# Design notes: a helical minibinder against a hydrogenase maturation chaperone

The target is a HypC/HybG/HupF family hydrogenase formation chaperone from the Patescibacteria group. Proteins of this family help assemble the metal centre of [NiFe] hydrogenases.

Target sequence: MCLATPSKVVKIENDWAVVESLPTGKAGNNHQHRVNLALLKDVKIGDYLLIHDQLAINKVAENEAKQILKLIEDHRKH

Starting binder, 89 residues: MSSSIKKYYIKTAVELAKRVLEKIDDDDDDDEKIKKLIERAKQNDPHAAILALRKIIKKIEKKKKDDEMDLLKKSLKSLIKDLKEFMSQ

A model of the two together, with the target as the first chain:
Amino acid sequence: MCLATPSKVVKIENDWAVVESLPTGKAGNNHQHRVNLALLKDVKIGDYLLIHDQLAINKVAENEAKQILKLIEDHRKH
Amino acid sequence: MSSSIKKYYIKTAVELAKRVLEKIDDDDDDDEKIKKLIERAKQNDPHAAILALRKIIKKIEKKKKDDEMDLLKKSLKSLIKDLKEFMSQ
Repeated sequence: MCLATPSKVVKIENDWAVVESLPTGKAGNNHQHRVNLALLKDVKIGDYLLIHDQLAINKVAENEAKQILKLIEDHRKH
Repeated sequence: MSSSIKKYYIKTAVELAKRVLEKIDDDDDDDEKIKKLIERAKQNDPHAAILALRKIIKKIEKKKKDDEMDLLKKSLKSLIKDLKEFMSQ
């Protein structure tokens, strides 16, 4: 159903981050939503996170985040 | 392609399992069994991943109920559902 999707941290509010979904190459909306940071340490604005449900699972590099997004998009097209 | 997406699902489950297990900080025999299942899951074994996630959910259910534990349990259950749906395709 819902794969862990990469998102970028735009704001930090205590144990929560506001994240923005990465663009998919389509003219679309970059939804912001809150994710819980209970599993991670030292999260900063500009970090890229893998999100499942409302939970941040891991920090990833920008290039890895883009590779993951491409993998997800390629899977959805077929 | 399909093999790549399968590996990503398993990797996600492994990372979630590892981080939740570390977060709940419970040093008992179940932790070692879960760690072994995580290692098997890394060898592209989605059944081991599901078993690890299920065992972690049971450990959470033994703890005092709070919003953080409910969030963790919900995410674990959601990932188990995703793994099962993937495996049935």

Every structure and every outcome below is computed; none has been measured.

## The site

The binder lays two helices, 1 and 4, on the target. The target offers its first loop (M1 to A4), strand residues W16, N36, H52, L55, I57 and N58, the loop A38 to L40, D53 beside the strands, and a helix carrying E64, I68, L71 and H75. It is mostly greasy, with polar groups at the rim.

On binder helix 1, I5 and Y8 pack against the target's first loop and its helix, while R19 packs on L39 and L40 and hydrogen-bonds to N58 and the backbone of I57. On binder helix 4, L71 packs on W16 and N36, L72 packs on L39 and L55, and K74 forms a salt bridge with D53. Each design below changes the best design so far, the parent.

## S78D + L79T

Both positions are on helix 4. In the parent, S78 has only marginal contact with target H52, while L79 packs on it. The pair ranks better and becomes the parent. The contacts don't explain why: D78 puts a negative charge near target D53, and T79 keeps little of leucine's contact with H52.

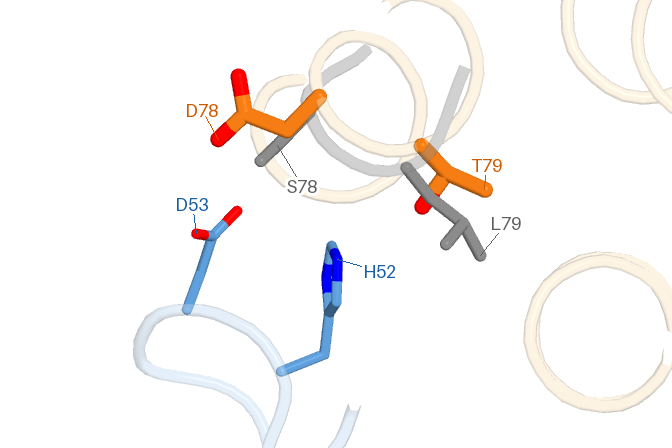
Close-up of S78D and L79T near target H52 and D53, with the old side chains gray, the new ones orange and the target's residues blue. Dashes in these pictures mark polar contacts in a single prediction; a bond that most other predictions lack is treated as absent in the text.

## L71I + S75T

Binder L71 packs on target W16 and N36; S75 hydrogen-bonds to H52. Swapping both is predicted to strengthen binding, and this design is the new parent. I71 keeps its two contacts and adds L55, while T75 packs on H52 and L55. Threonine's extra methyl probably suits this greasy patch, though the two substitutions were not separated.

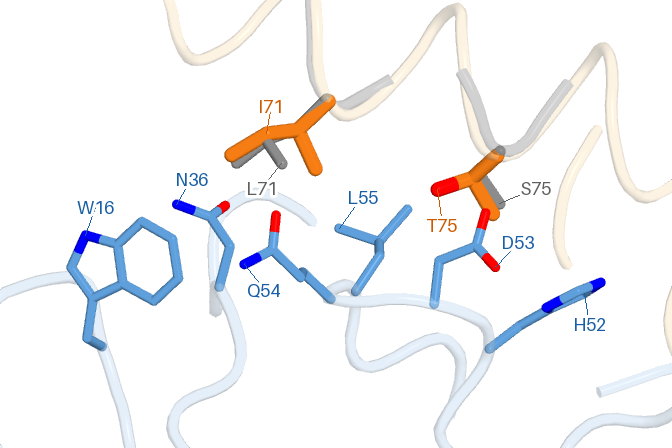
Close-up of L71I and S75T with target W16, N36, H52, D53, Q54 and L55.

## R19S + D78H

R19 packs on target L39 and L40 and hydrogen-bonds to N58 and the backbone of I57. D78 packs on D53 despite the like charge. The double substitution is expected to hurt, so the parent stays. S19 retains only L39, probably because serine is too short to replace arginine's reach. H78 gains a hydrogen bond to D53, but K74 loses its salt bridge there.

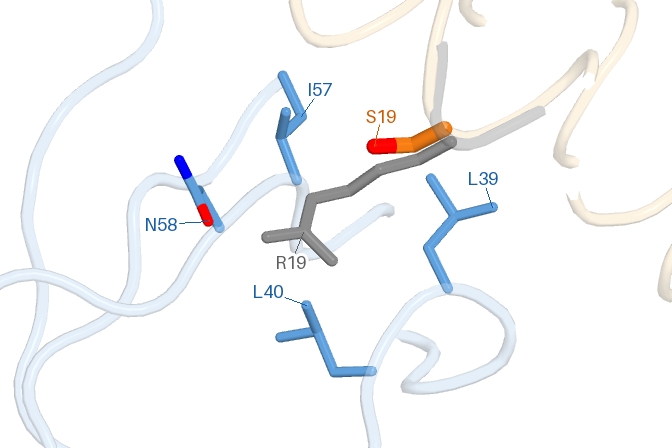
Close-up of R19S with target L39, L40, I57 and N58.

## S4G + D82Q

S4, near the start of helix 1, only grazes target L71. D82, on helix 4, packs on C2 and hydrogen-bonds to H52. Together the changes rank worse, and the parent is kept. Q82 turns to M1 and L3, bonding to the backbone of L3, and the bond to H52 is gone. Binder I5 and Y8 also lose their packing on L3. Glycine tends to loosen a helix, so either substitution could contribute.

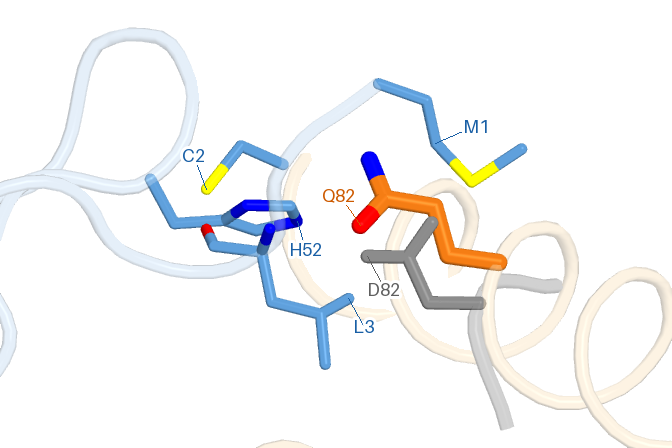
Close-up of D82Q with target M1, C2, L3 and H52.

## E15D + L16F

These neighbours on helix 1 both meet the target's I57: E15 packs on I57 and N58, L16 on I57 alone. The design is predicted to be neutral, and the parent stands. D15 now hydrogen-bonds to N58, and F16 spreads over L39, L55 and I57, but K11 loses its salt bridge with E64. Gains and losses may simply cancel.

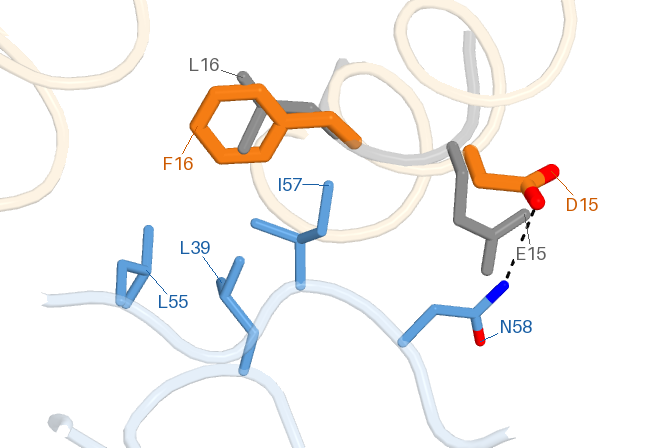
Close-up of E15D and L16F with target L39, L55, I57 and N58.

## L16R + L72Q

Here two leucines become polar: L16, which packs on I57, and L72 of helix 4, which packs on L39 and L55. The pair is predicted to weaken binding severely, leaving the parent in place. The model no longer places the binder with any confidence, so new contacts can't be read. A charge and an amide where greasy side chains sat are the likely cause, in unknown shares.

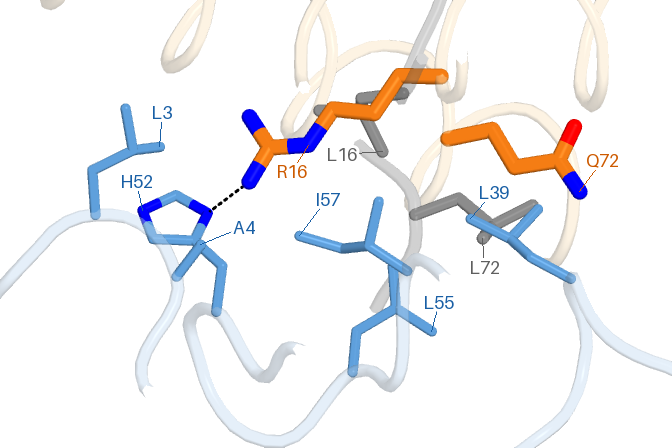
Close-up of L16R and L72Q with target L3, A4, L39, H52, L55 and I57.

## E15S + L72I

E15 packs on I57 and N58, and L72 on L39 and L55. This time the result is about level with the parent, which is retained. S15 hardly reaches its old partners, and I72 keeps L55 but not L39. Isoleucine is still greasy, which may be why so little changes.

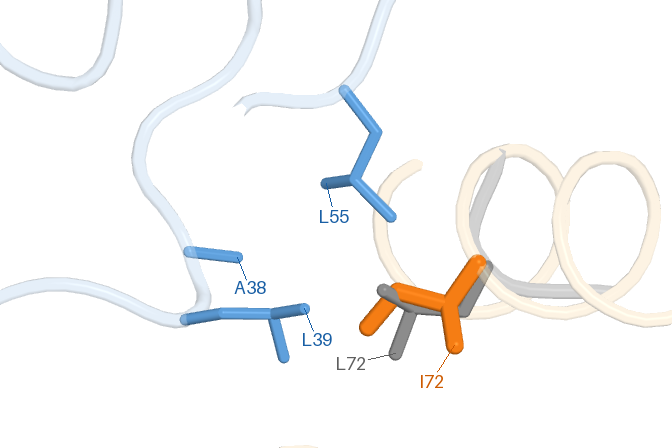
Close-up of L72I with target A38, L39 and L55.

## I5L + D78N

I5 packs on target L3, L71 and H75, while D78 sits against D53. The combination ranks worse than the parent, which carries on. L5 holds only H75; leucine's different shape may fit less well. N78 removes the like charge and hydrogen-bonds to D53, yet that brings no overall gain.

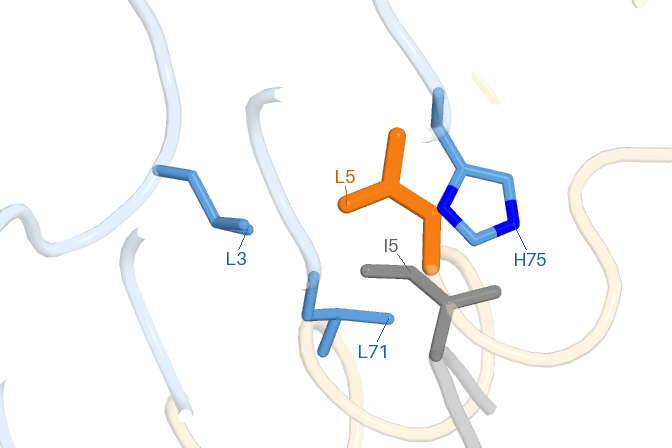
Close-up of I5L with target L3, L71 and H75.

## R19V + D78Y

R19 again starts with its packing on L39 and L40 and its hydrogen bonds to N58 and the I57 backbone; D78 again starts against D53. The design is predicted to be strongly deleterious, and the parent is unchanged. V19 touches only L39 and, having no polar group, cannot make either hydrogen bond. Y78 still packs on D53, but D82 loses its bond to H52. The blame can't be divided between the two substitutions.

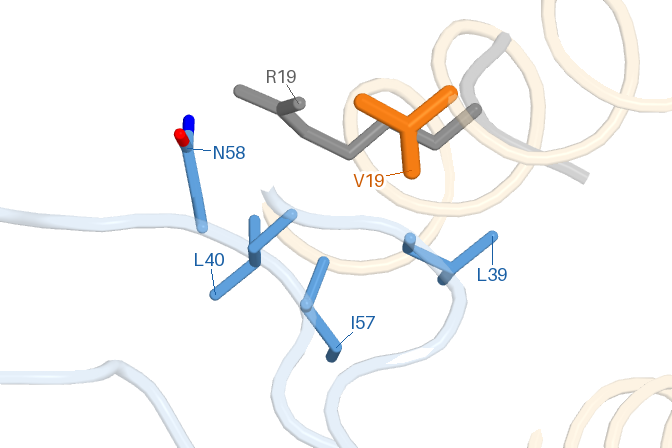
Close-up of R19V with target L39, L40, I57 and N58.

## M1D + F86I

Binder M1, in the loop before helix 1, packs on target H75. F86, near the end of helix 4, has no steady target contact. The pair is predicted to be beneficial and becomes the parent. The contacts offer no reason: D1 touches nothing steadily, I86 only brushes H75, and K11's salt bridge with E64 is lost.

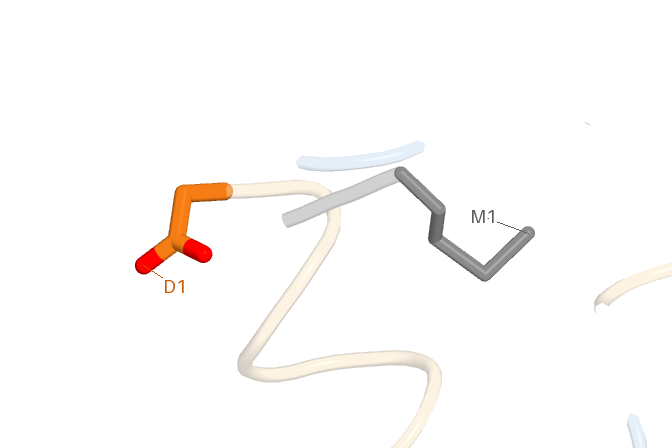
Close-up of M1D, with the old binder laid onto the new pose; no target residue is close enough to be drawn.

## D78S + T79Q

D78 packs on D53, and T79 now packs on target L3. Changing both is expected to hurt, and the parent remains. S78 and Q79 each make only slight contact with H52, and K74 loses its salt bridge with D53. That lost charge pairing may matter, although D78 itself carries the same charge as D53.

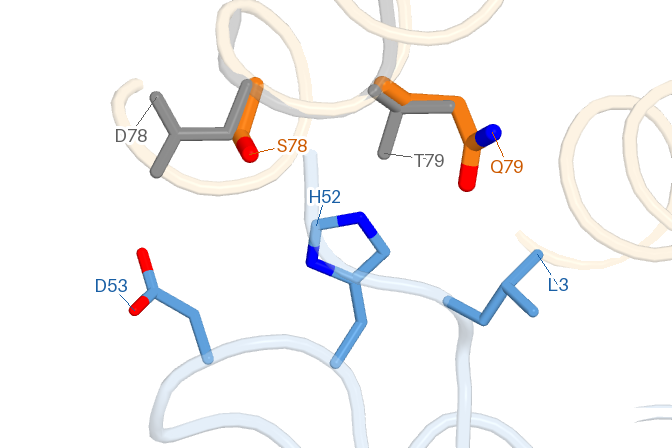
Close-up of D78S and T79Q with target L3, H52 and D53.

## E15A + E68R

E15 packs on I57 and N58 from helix 1; E68 packs on A38 from helix 4. The double substitution ranks worse, so the parent holds. A15 is too small to do more than graze its old partners, a plausible but unproven cause. R68 still packs on A38, so its contact gives no clue.

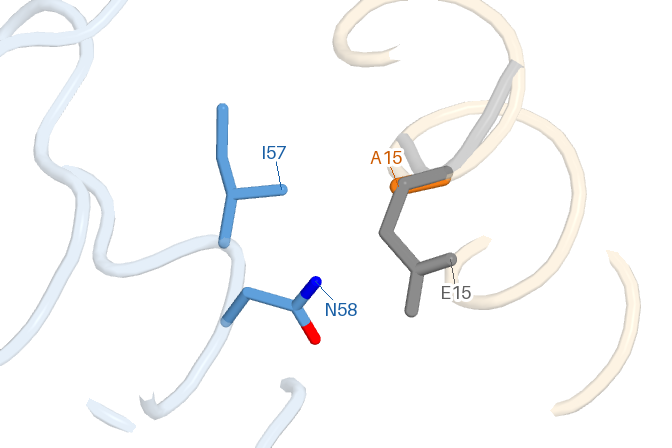
Close-up of E15A with target I57 and N58.

## E15D + L72G

E15 starts on I57 and N58, L72 on L39 and L55. The outcome is much worse than the parent, which stays. D15 packs on N58 and hydrogen-bonds to it. G72 has no side chain to fill the space by L39 and L55, and neighbouring I71 loses W16 and N36. Since E15D was also part of a neutral design, L72G is the likelier culprit.

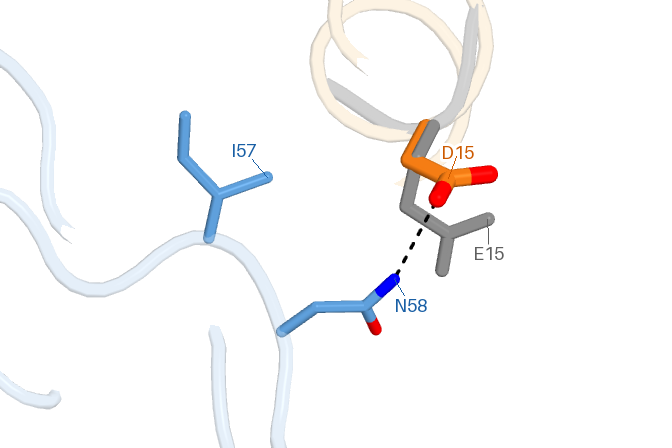
Close-up of E15D with target I57 and N58.

## E15F + L72Q

The same two positions change again, E15 leaving I57 and N58, and L72 its greasy seat by L39 and L55. The design is predicted to weaken binding, and the parent is kept. F15 packs on L50 and N58. Q72 still touches both leucines, but a polar amide is probably a poor partner for them. F15 may also contribute.

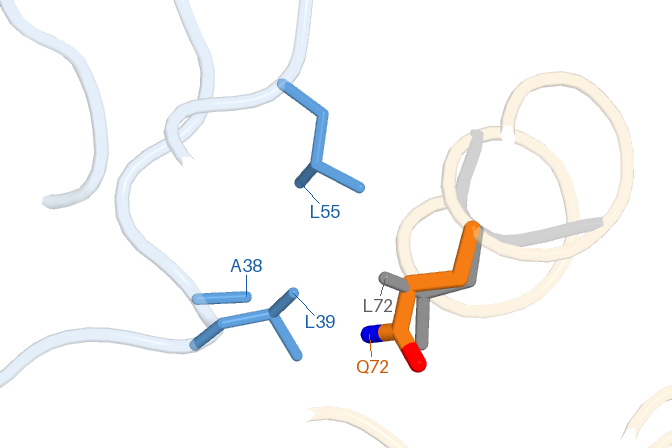
Close-up of L72Q with target A38, L39 and L55.

## I71N + L72A

I71 packs on W16, N36 and L55; L72 packs on L39 and L55. Replacing both is predicted to be highly deleterious, and the parent survives. N71 and A72 are left with only faint contact. One is polar and the other small, so the greasy core of helix 4 is probably lost; new hydrogen bonds from K23 and T75 don't make up for it.

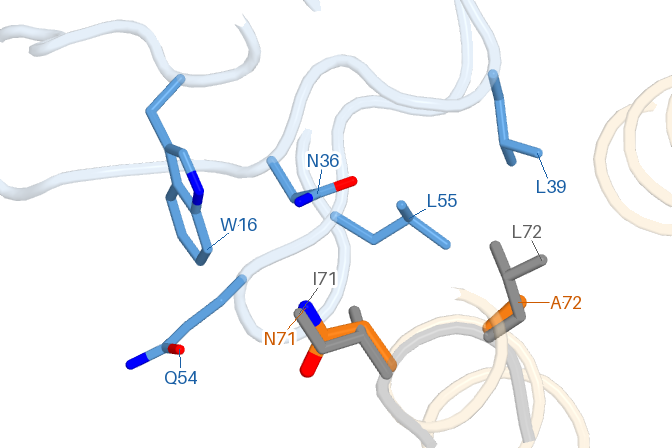
Close-up of I71N and L72A with target W16, N36, L39, Q54 and L55.

## Y9V + I71V

Y9, on helix 1, packs on L3 and hydrogen-bonds to its backbone; I71 packs on W16, N36 and L55. The design ranks level with the parent, which is not replaced. V9 barely meets M1 and L3, and V71 keeps only L55. Valine at 71 is smaller but still greasy, which may limit the cost.

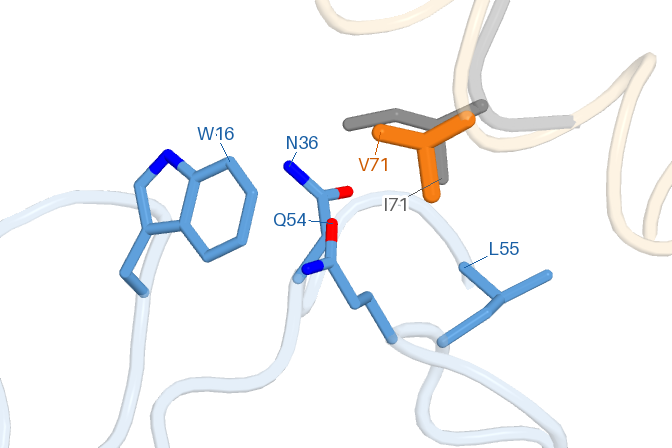
Close-up of I71V with target W16, N36, Q54 and L55.

## K23R + E85Q

K23 packs on L39 from helix 1, and E85 only brushes M1 from helix 4. No real change is predicted, and the parent stands. R23 packs on L39 just as lysine did, and Q85 has no steady contact. Both residues at 23 are long and positively charged, so a similar result is unsurprising.

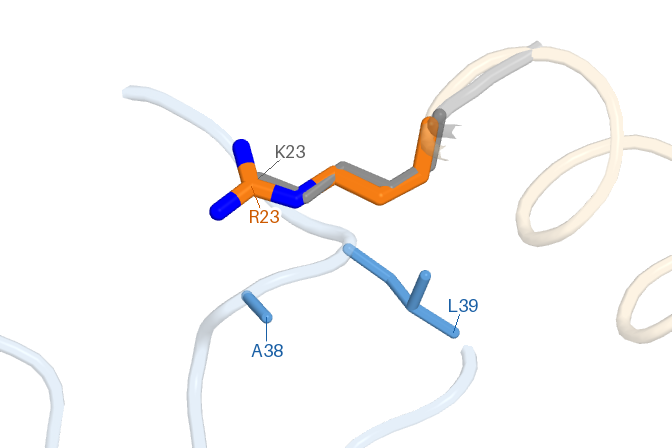
Close-up of K23R with target A38 and L39.

## The best design

The best design is the parent that came from M1D + F86I. It also carries S78D, L79T, L71I and S75T, and it ranks far better than the starting binder.

Final sequence: DSSSIKKYYIKTAVELAKRVLEKIDDDDDDDEKIKKLIERAKQNDPHAAILALRKIIKKIEKKKKDDEMDILKKTLKDTIKDLKEIMSQ

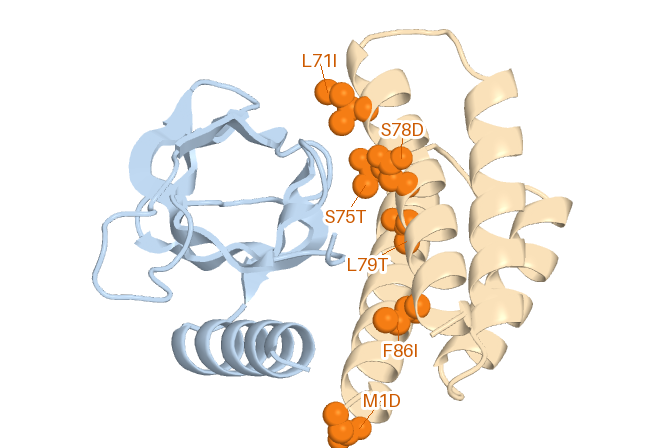
The whole final complex, target pale blue and binder pale orange, with the side chains that differ from the start as orange spheres.

## What this target wants from a binder

The predictions favor a greasy centre on helix 4. Position 72 calls for leucine or isoleucine against L39 and L55: every design with glutamine, glycine or alanine there ranks worse, though always with a second change. Position 71 favors isoleucine, tolerates valine, and appears to suffer with asparagine. T75 suits H52 and L55.

On helix 1, keep R19. It joins packing on L39 and L40 to hydrogen bonds with N58 and the I57 backbone, and both shorter replacements ranked worse, each alongside a change at D78. Position 16 accepts leucine or phenylalanine beside I57; avoid arginine. Position 15 is more forgiving: aspartate and serine each appear in a neutral design, while alanine and phenylalanine appear only in worse ones. Isoleucine at 5 is the safer choice, and 23 takes either lysine or arginine.

At the polar rim, keep K74 for its salt bridge with D53 and D82 for its hydrogen bond to H52. Aspartate at 78 is favored over histidine, asparagine, tyrosine and serine, but each came with another substitution, and its charge beside D53 leaves the preference unexplained. The gain from M1D + F86I is just as unexplained, so treat it as an observation and not a rule.